# A nanobody against a HicA family toxin

The nanobody covered a patch of helix and loop on a HicA family addiction module toxin from Candidatus Uhrbacteria, where charged side chains lay beside nonpolar ones. Every structure and binding outcome described here was computed, not measured.

Target sequence: MPHFPALCYHDCVRLARERGFVFWRAGKGSHEIWMRSSDRRRTVIPHHGAAPIKRKTVKGILDDLQIDYRDLM

Starting nanobody: QVQLVESGGGSVQAGGSLRLSCAASGNTDSIYTMGWFRQGPGKEREGVASILRGSGSTYYTDSVKGRFTISQDNAKNTIYLQMNSLKPEDTAMYFCAGTSRVIILLQKTSQADYWGRGTQVTVSS

Folding the sequences together gives this model.
Amino acid sequence: MPHFPALCYHDCVRLARERGFVFWRAGKGSHEIWMRSSDRRRTVIPHHGAAPIKRKTVKGILDDLQIDYRDLM
Amino acid sequence: QVQLVESGGGSVQAGGSLRLSCAASGNTDSIYTMGWFRQGPGKEREGVASILRGSGSTYYTDSVKGRFTISQDNAKNTIYLQMNSLKPEDTAMYFCAGTSRVIILLQKTSQADYWGRGTQVTVSS
Repeated sequence: MPHFPALCYHDCVRLARERGFVFWRAGKGSHEIWMRSSDRRRTVIPHHGAAPIKRKTVKGILDDLQIDYRDLM
Repeated sequence: QVQLVESGGGSVQAGGSLRLSCAASGNTDSIYTMGWFRQGPGKEREGVASILRGSGSTYYTDSVKGRFTISQDNAKNTIYLQMNSLKPEDTAMYFCAGTSRVIILLQKTSQADYWGRGTQVTVSS
């Protein structure tokens, strides 16, 4: 299994902004919907502050942002 | 507009310990990831340890795992490297590095935007 970096909400928001995503709206619970209007891509980022986000969720976020996790390594 | 200043280097016998500090000043909002690199005599500069400011997640090169610990004090814009069980092969100039990107500062020097001047660590047998 590839080793993902341990990322929190703040890490994911910074990555999203770097890729042109902006906050769009709140979702269920602590989830936030971020969107890039140029291609209408969206991603869901759980807002748990500095607490690590589950690896599977981080993978989904990185896929939505079109980031190969190995480029973060 | 960003300055990184290392301290804590010195000479120690094998098996000893040292604690390095790196204080960031200036426009520190442009720094997100920090880390330590080192360069031994006749060698290329290599990554040692990295820390992500947001999560506090830490990463290490294999040769220092279990011996070195990177940590941060975000209120002081400072990171530390606790170096235990030092070996002669740890002898190197140690450099603090930083970047505005969410990236693990470990594999490539080109990933760093900012560099300190370095602090020498010498481990005698």

Numbering runs sequentially along each chain rather than by an antibody scheme. The patch comprised the target's Phe4 to Cys8 loop, helical residues His10, Asp11, Arg14, Leu15 and Glu18, and, further along the chain, Ala50, Tyr69, Leu72 and Met73. Each variant made two swaps in the parent sequence, meaning the best nanobody so far.

## Around the target's Asp11 and Arg14

The first variant combined Asp29Tyr in CDR1 with Leu52Pro in CDR2. Asp29 had grazed target Arg14, and Leu52 target Ala6, Leu7 and Asp11. Predicted affinity fell. No reliable binding geometry emerged, perhaps because proline distorted CDR2.

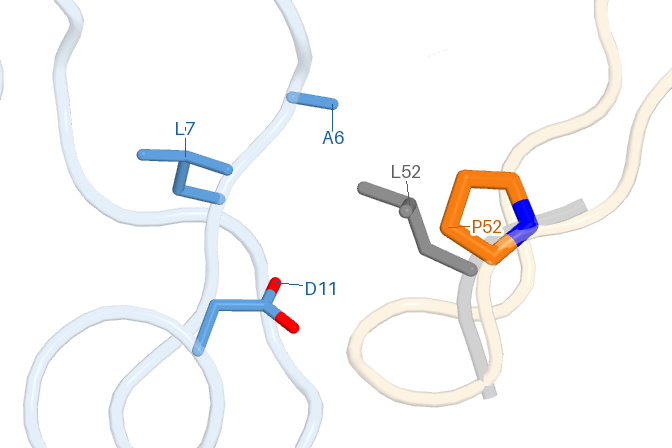
Leu52Pro, with the old side chain gray, the new one orange, and target Ala6, Leu7 and Asp11 blue. Only one of the repeated predictions is pictured each time, with dashes for its possible hydrogen bonds; only those that persist from model to model count as bonds in the text.

Tyr32Glu came with Gln107Trp. In CDR1, Tyr32 had hydrogen-bonded to the side chain and backbone of target Asp11 and lain against Asp11 and Arg14; Gln107 in CDR3 had brushed target Met73. Computed binding went down sharply. The complex was unresolved, and trading a hydrogen-bonding ring for a negative charge beside an aspartate was a plausible cause.

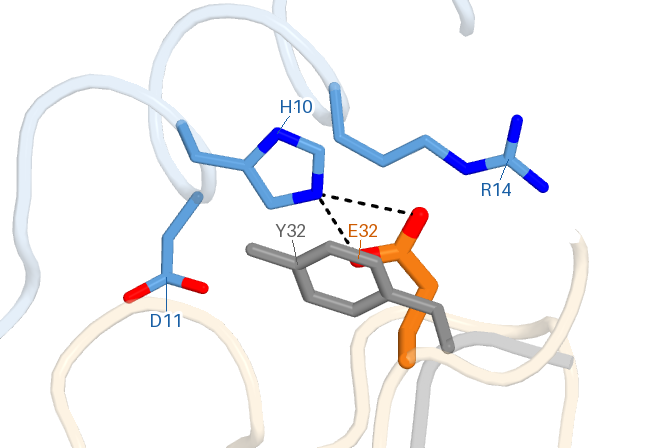
Tyr32Glu beside target His10, Asp11 and Arg14.

## The nonpolar patch and its polar neighbors

Ile104Leu and Asp113Glu both changed CDR3. Ile104 had rested on target Pro5 and Met73, with a backbone-to-backbone hydrogen bond to Leu72; Asp113 had no lasting contact. This variant was predicted to bind more tightly and became the parent sequence. Leu104 kept those contacts and also packed against target Phe4, Leu7 and Leu72, while Glu113 stayed unengaged. Leucine, branching farther from the backbone, may have fitted better. Among other shifts, the backbones of binder Ser30 and Ser55 gained bonds to target Arg14 and Asp11 respectively, while binder Tyr59 lost its bond to target Ala6.

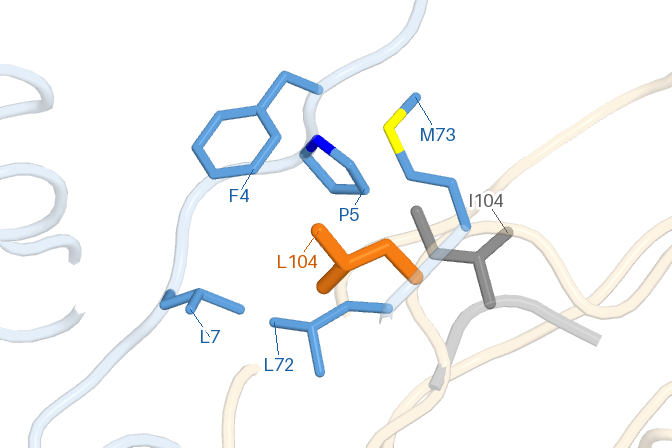
Ile104Leu among target Phe4, Pro5, Leu7, Leu72 and Met73.

Tyr32Phe and Ser57Pro replaced residues that had hydrogen-bonded to target Asp11 and the target Ala6 backbone, respectively. Predicted affinity fell steeply, and the nanobody could not be placed reliably. Losing both hydroxyls, or constraining CDR2 with proline, could explain this.

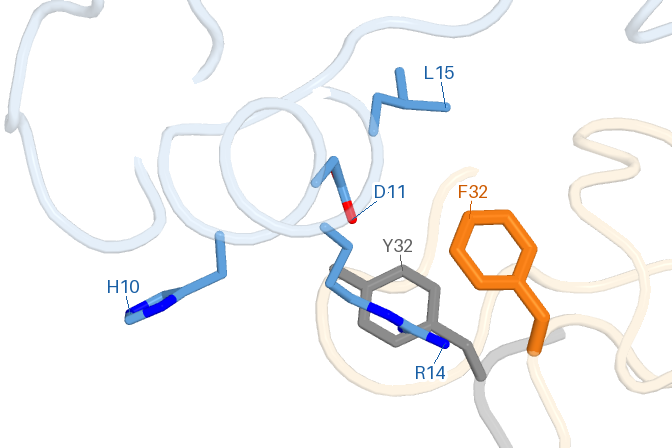
Tyr32Phe near target His10, Asp11, Arg14 and Leu15.

Asp29Ser altered a glancing contact with target Arg14, while Leu104Ile reverted the residue lying across the nonpolar patch. Computed binding went down. Ser29 remained peripheral, but Ile104 lost the packing against target Phe4, Leu7 and Leu72, again suggesting that side-chain shape mattered there.

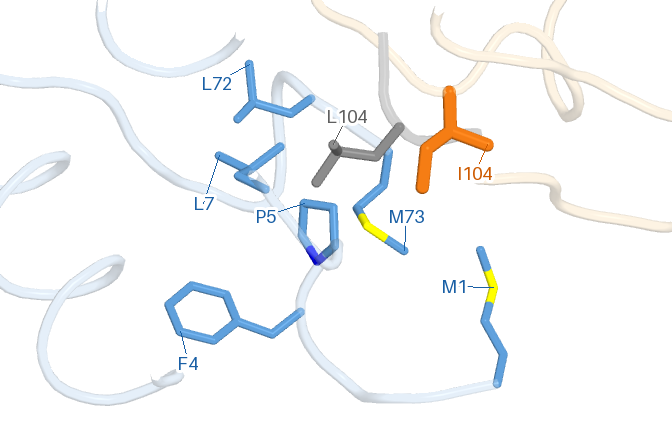
Leu104Ile facing target Phe4, Pro5, Leu7, Leu72 and Met73.

Ser55Ala accompanied Leu104Tyr. Ser55 in CDR2 had touched target Cys8 and bonded to Asp11 through both hydroxyl and backbone; Leu104 had covered the nonpolar patch. The pair was predicted to bind more weakly. Ala55 added packing against target Leu7 but kept only the backbone bond, and Tyr104 retained leucine's partners. The cost may have come from the missing serine hydroxyl or from putting tyrosine's hydroxyl in oily surroundings.

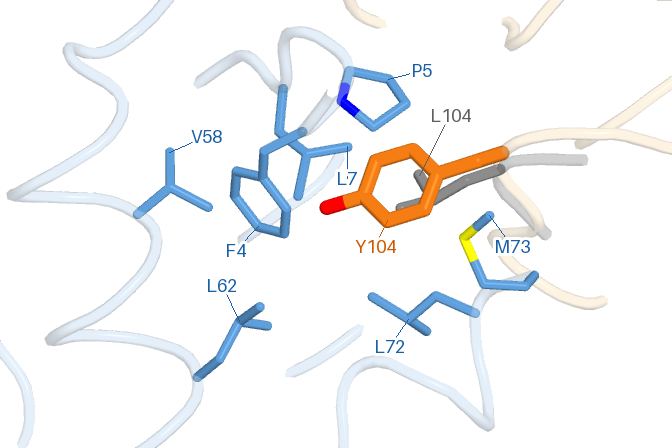
Leu104Tyr with target Phe4, Pro5, Leu7, Val58, Leu62, Leu72 and Met73.

Next came Val102Tyr and Leu105Phe in CDR3. Val102 had nestled against target Arg14 and Leu15, and Leu105 against target Pro5 and Met73. Computed binding dropped a long way. With no dependable model of the complex, crowding by the larger rings was only a guess.

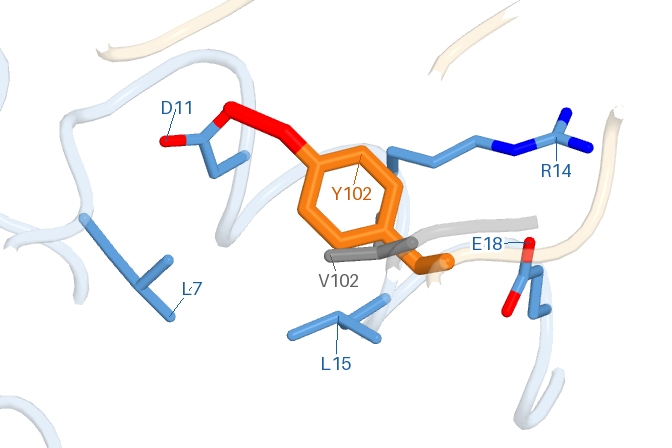
Val102Tyr beside target Leu7, Asp11, Arg14, Leu15 and Glu18.

Gly54Ser was paired with Leu104Lys. Gly54 in CDR2 had skimmed target Cys8, His10, Asp11 and Ala50, while Leu104 had sat among nonpolar target side chains. Predicted affinity fell greatly, leaving no trustworthy arrangement. Burying lysine's charge would probably be costly, though the glycine swap could also have contributed.

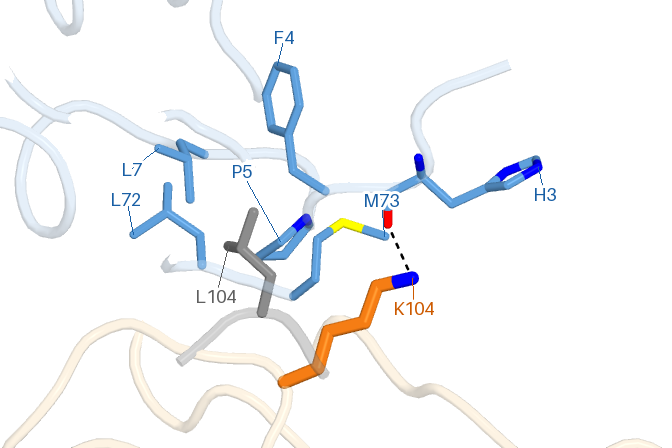
Leu104Lys among target Phe4, Pro5, Leu7, Leu72 and Met73.

## Along the charged helix

Ser30Ala and Arg101Leu lay in CDR1 and CDR3. The Ser30 backbone had bonded to target Arg14, and Arg101 had just reached target Glu18. Weaker binding was predicted. Ala30 lost that bond, and binder Leu104 and Leu105 lost some packing, although the binder's Val102 backbone gained a bond to target Glu18. The loops may have settled differently.

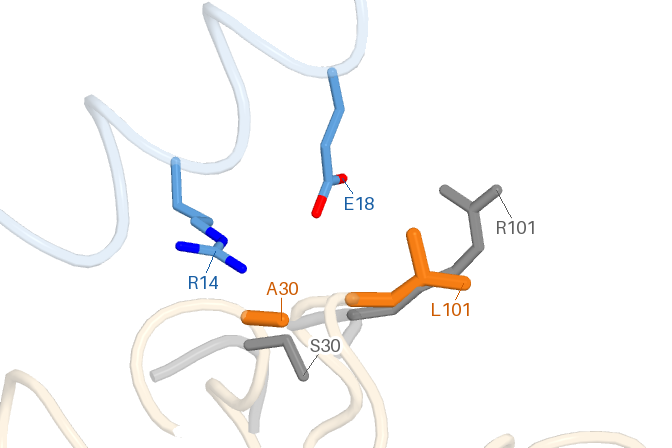
Ser30Ala and Arg101Leu with target Arg14 and Glu18.

Another variant joined Gly54Ser to Ser100Thr. Gly54 had lain lightly against the start of the target helix, and the Ser100 backbone in CDR3 had bonded to target Arg14. Computed binding went down heavily. No clear binding mode remained; either swap might have added bulk where there was little room.

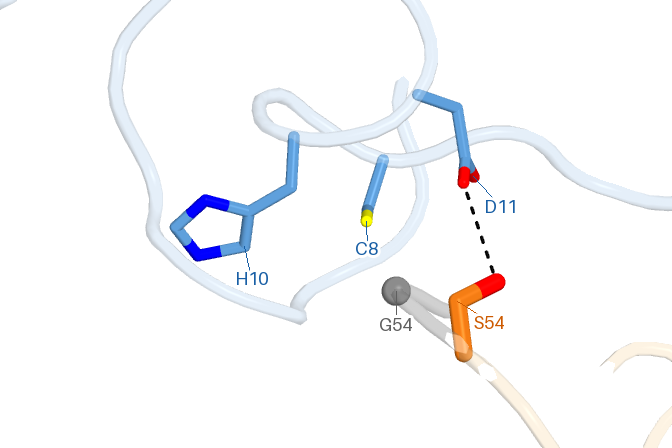
Gly54Ser near target Cys8, His10 and Asp11.

Ser30Asp and Tyr32Glu changed CDR1's hydrogen-bond partners for target Arg14 and Asp11, respectively. This variant was predicted to bind far more weakly, and its placement was uncertain. Any attraction to target Arg14 was probably outweighed by repulsion from Asp11 or loss of the tyrosine's contacts.

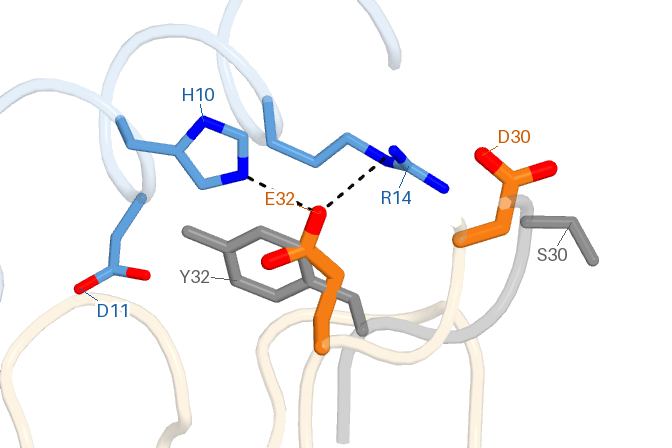
Tyr32Glu and Ser30Asp opposite target His10, Asp11 and Arg14.

## Across the helix and the nonpolar patch

Tyr32Phe and Leu104Ala involved the ring bonded to target Asp11 and the leucine spanning the nonpolar patch. Predicted affinity fell. Phe32 retained only packing against target Arg14, while Ala104 held only target Met73 and the backbone bond to Leu72. Both losses likely mattered. Since this complex could still be modelled with Phe32, Ser57Pro may have contributed to the earlier, steeper fall.

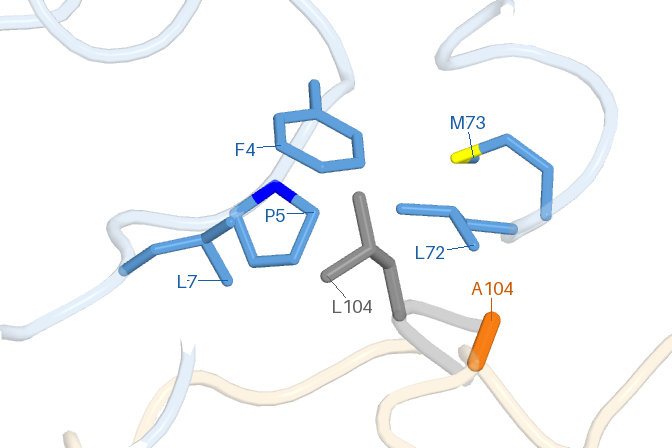
Leu104Ala facing target Phe4, Pro5, Leu7, Leu72 and Met73.

Gly54Ser and Ile103Gly altered light contacts, Gly54's around target Cys8 and Asp11 and Ile103's with target Leu72. Computed binding went down markedly, without a credible docked structure. Glycine may have loosened CDR3, but every variant carrying Ser54 had fared similarly, hinting that this position needed glycine's small size or backbone freedom.

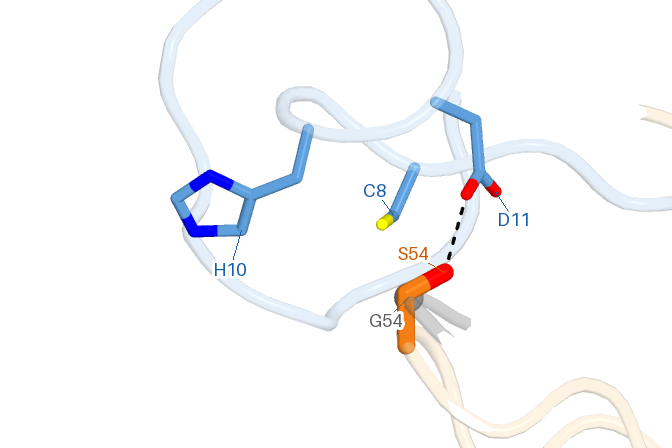
Gly54Ser alongside target Cys8, His10 and Asp11.

Leu104Phe came with Ser110Asn, also in CDR3. Leu104 had contacted target Phe4, Pro5, Leu7, Leu72 and Met73; Ser110 had no persistent partner. Predicted affinity rose, and both swaps entered the parent sequence. Phe104 kept the same partners and backbone bond, and Asn110 remained unengaged. The binder's Val102 backbone gained a bond to target Glu18, while binder Leu105 left target Pro5. The ring plausibly filled the patch more fully, although its effect was not isolated.

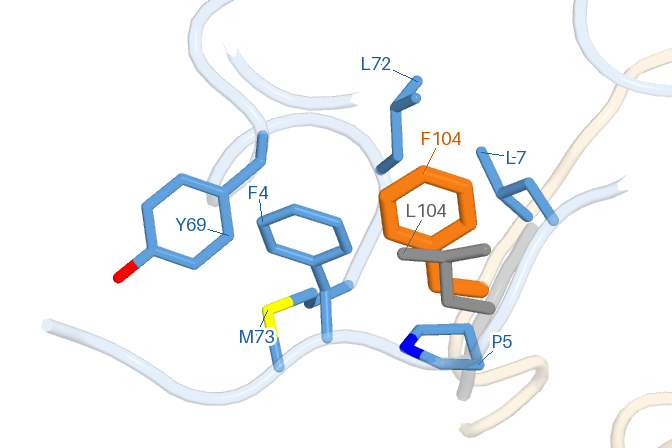
Leu104Phe among target Phe4, Pro5, Leu7, Tyr69, Leu72 and Met73.

Ser55Met and Val102Asn followed. Ser55 had bonded to target Asp11 and touched Leu7 and Cys8; Val102 had leaned on target Arg14 and Leu15 and bonded to Glu18. Much weaker binding was predicted. No convincing complex formed, possibly because methionine replaced a small hydrogen-bonding group with bulk and asparagine brought polarity against target Leu15.

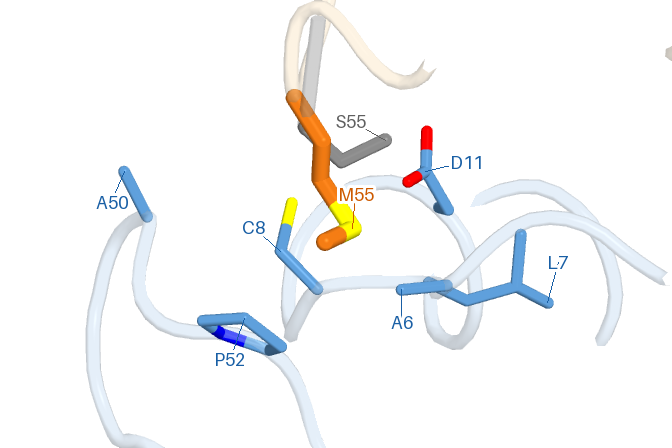
Ser55Met near target Ala6, Leu7, Cys8 and Asp11.

Thr99Ser and Leu105Gly both fell in CDR3. Thr99 had made no stable contact, and Leu105 had rested on target Met73. Computed binding went up, so both swaps were kept. Ser99 still had no steady partner and Gly105 only grazed target Met73, so the contacts did not explain the gain.

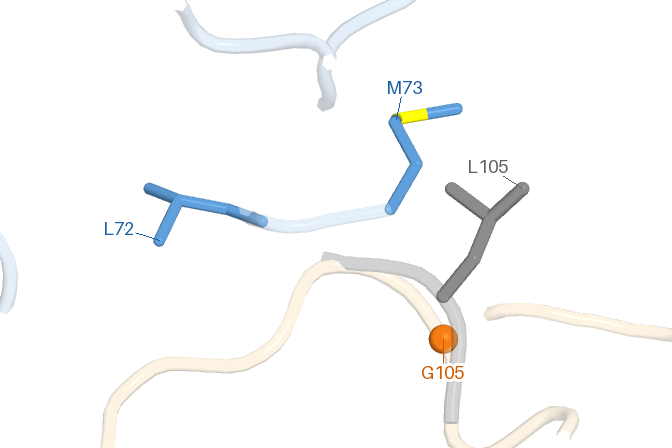
Leu105Gly beside target Leu72 and Met73.

## The whole interface

The best design carried Thr99Ser, Ile104Phe, Leu105Gly, Ser110Asn and Asp113Glu. It was predicted to bind far more tightly than the starting nanobody, with moderate confidence in the modelled interface.

Final nanobody: QVQLVESGGGSVQAGGSLRLSCAASGNTDSIYTMGWFRQGPGKEREGVASILRGSGSTYYTDSVKGRFTISQDNAKNTIYLQMNSLKPEDTAMYFCAGSSRVIFGLQKTNQAEYWGRGTQVTVSS

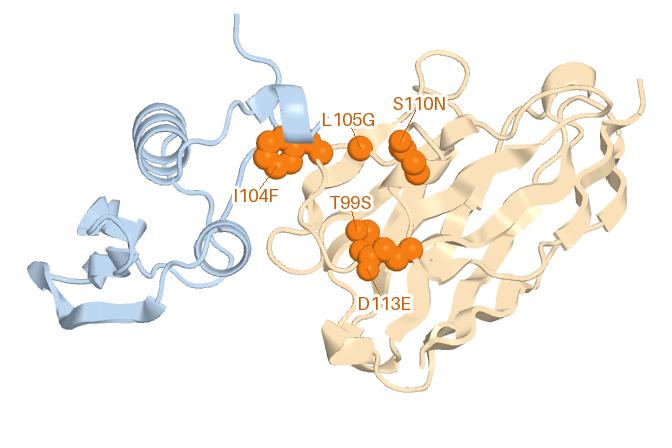
The final complex, with the target pale blue, the binder pale orange, and side chains that differ from the start as orange spheres.

The predictions favored a large nonpolar side chain at binder position 104, with phenylalanine in the best design, covering target Phe4, Pro5, Leu7, Leu72 and Met73. They also favored keeping the hydroxyls of binder Tyr32 and Ser55 for target Asp11, that of binder Ser57 for the target Ala6 backbone, and the binder's compact, nonpolar Val102 against target Arg14 and Leu15. Backbone bonds from binder Ser30 and Ser100 to target Arg14, and a bond from binder Gln111 to the target Met73 backbone, supported these contacts.

The predictions disfavored binders with an acid or phenylalanine at 32, proline at 52 or 57, serine in place of Gly54, a bulky or polar residue at 102, or lysine, alanine or tyrosine at 104. Because the swaps always came in pairs, each preference for a single position remained an inference.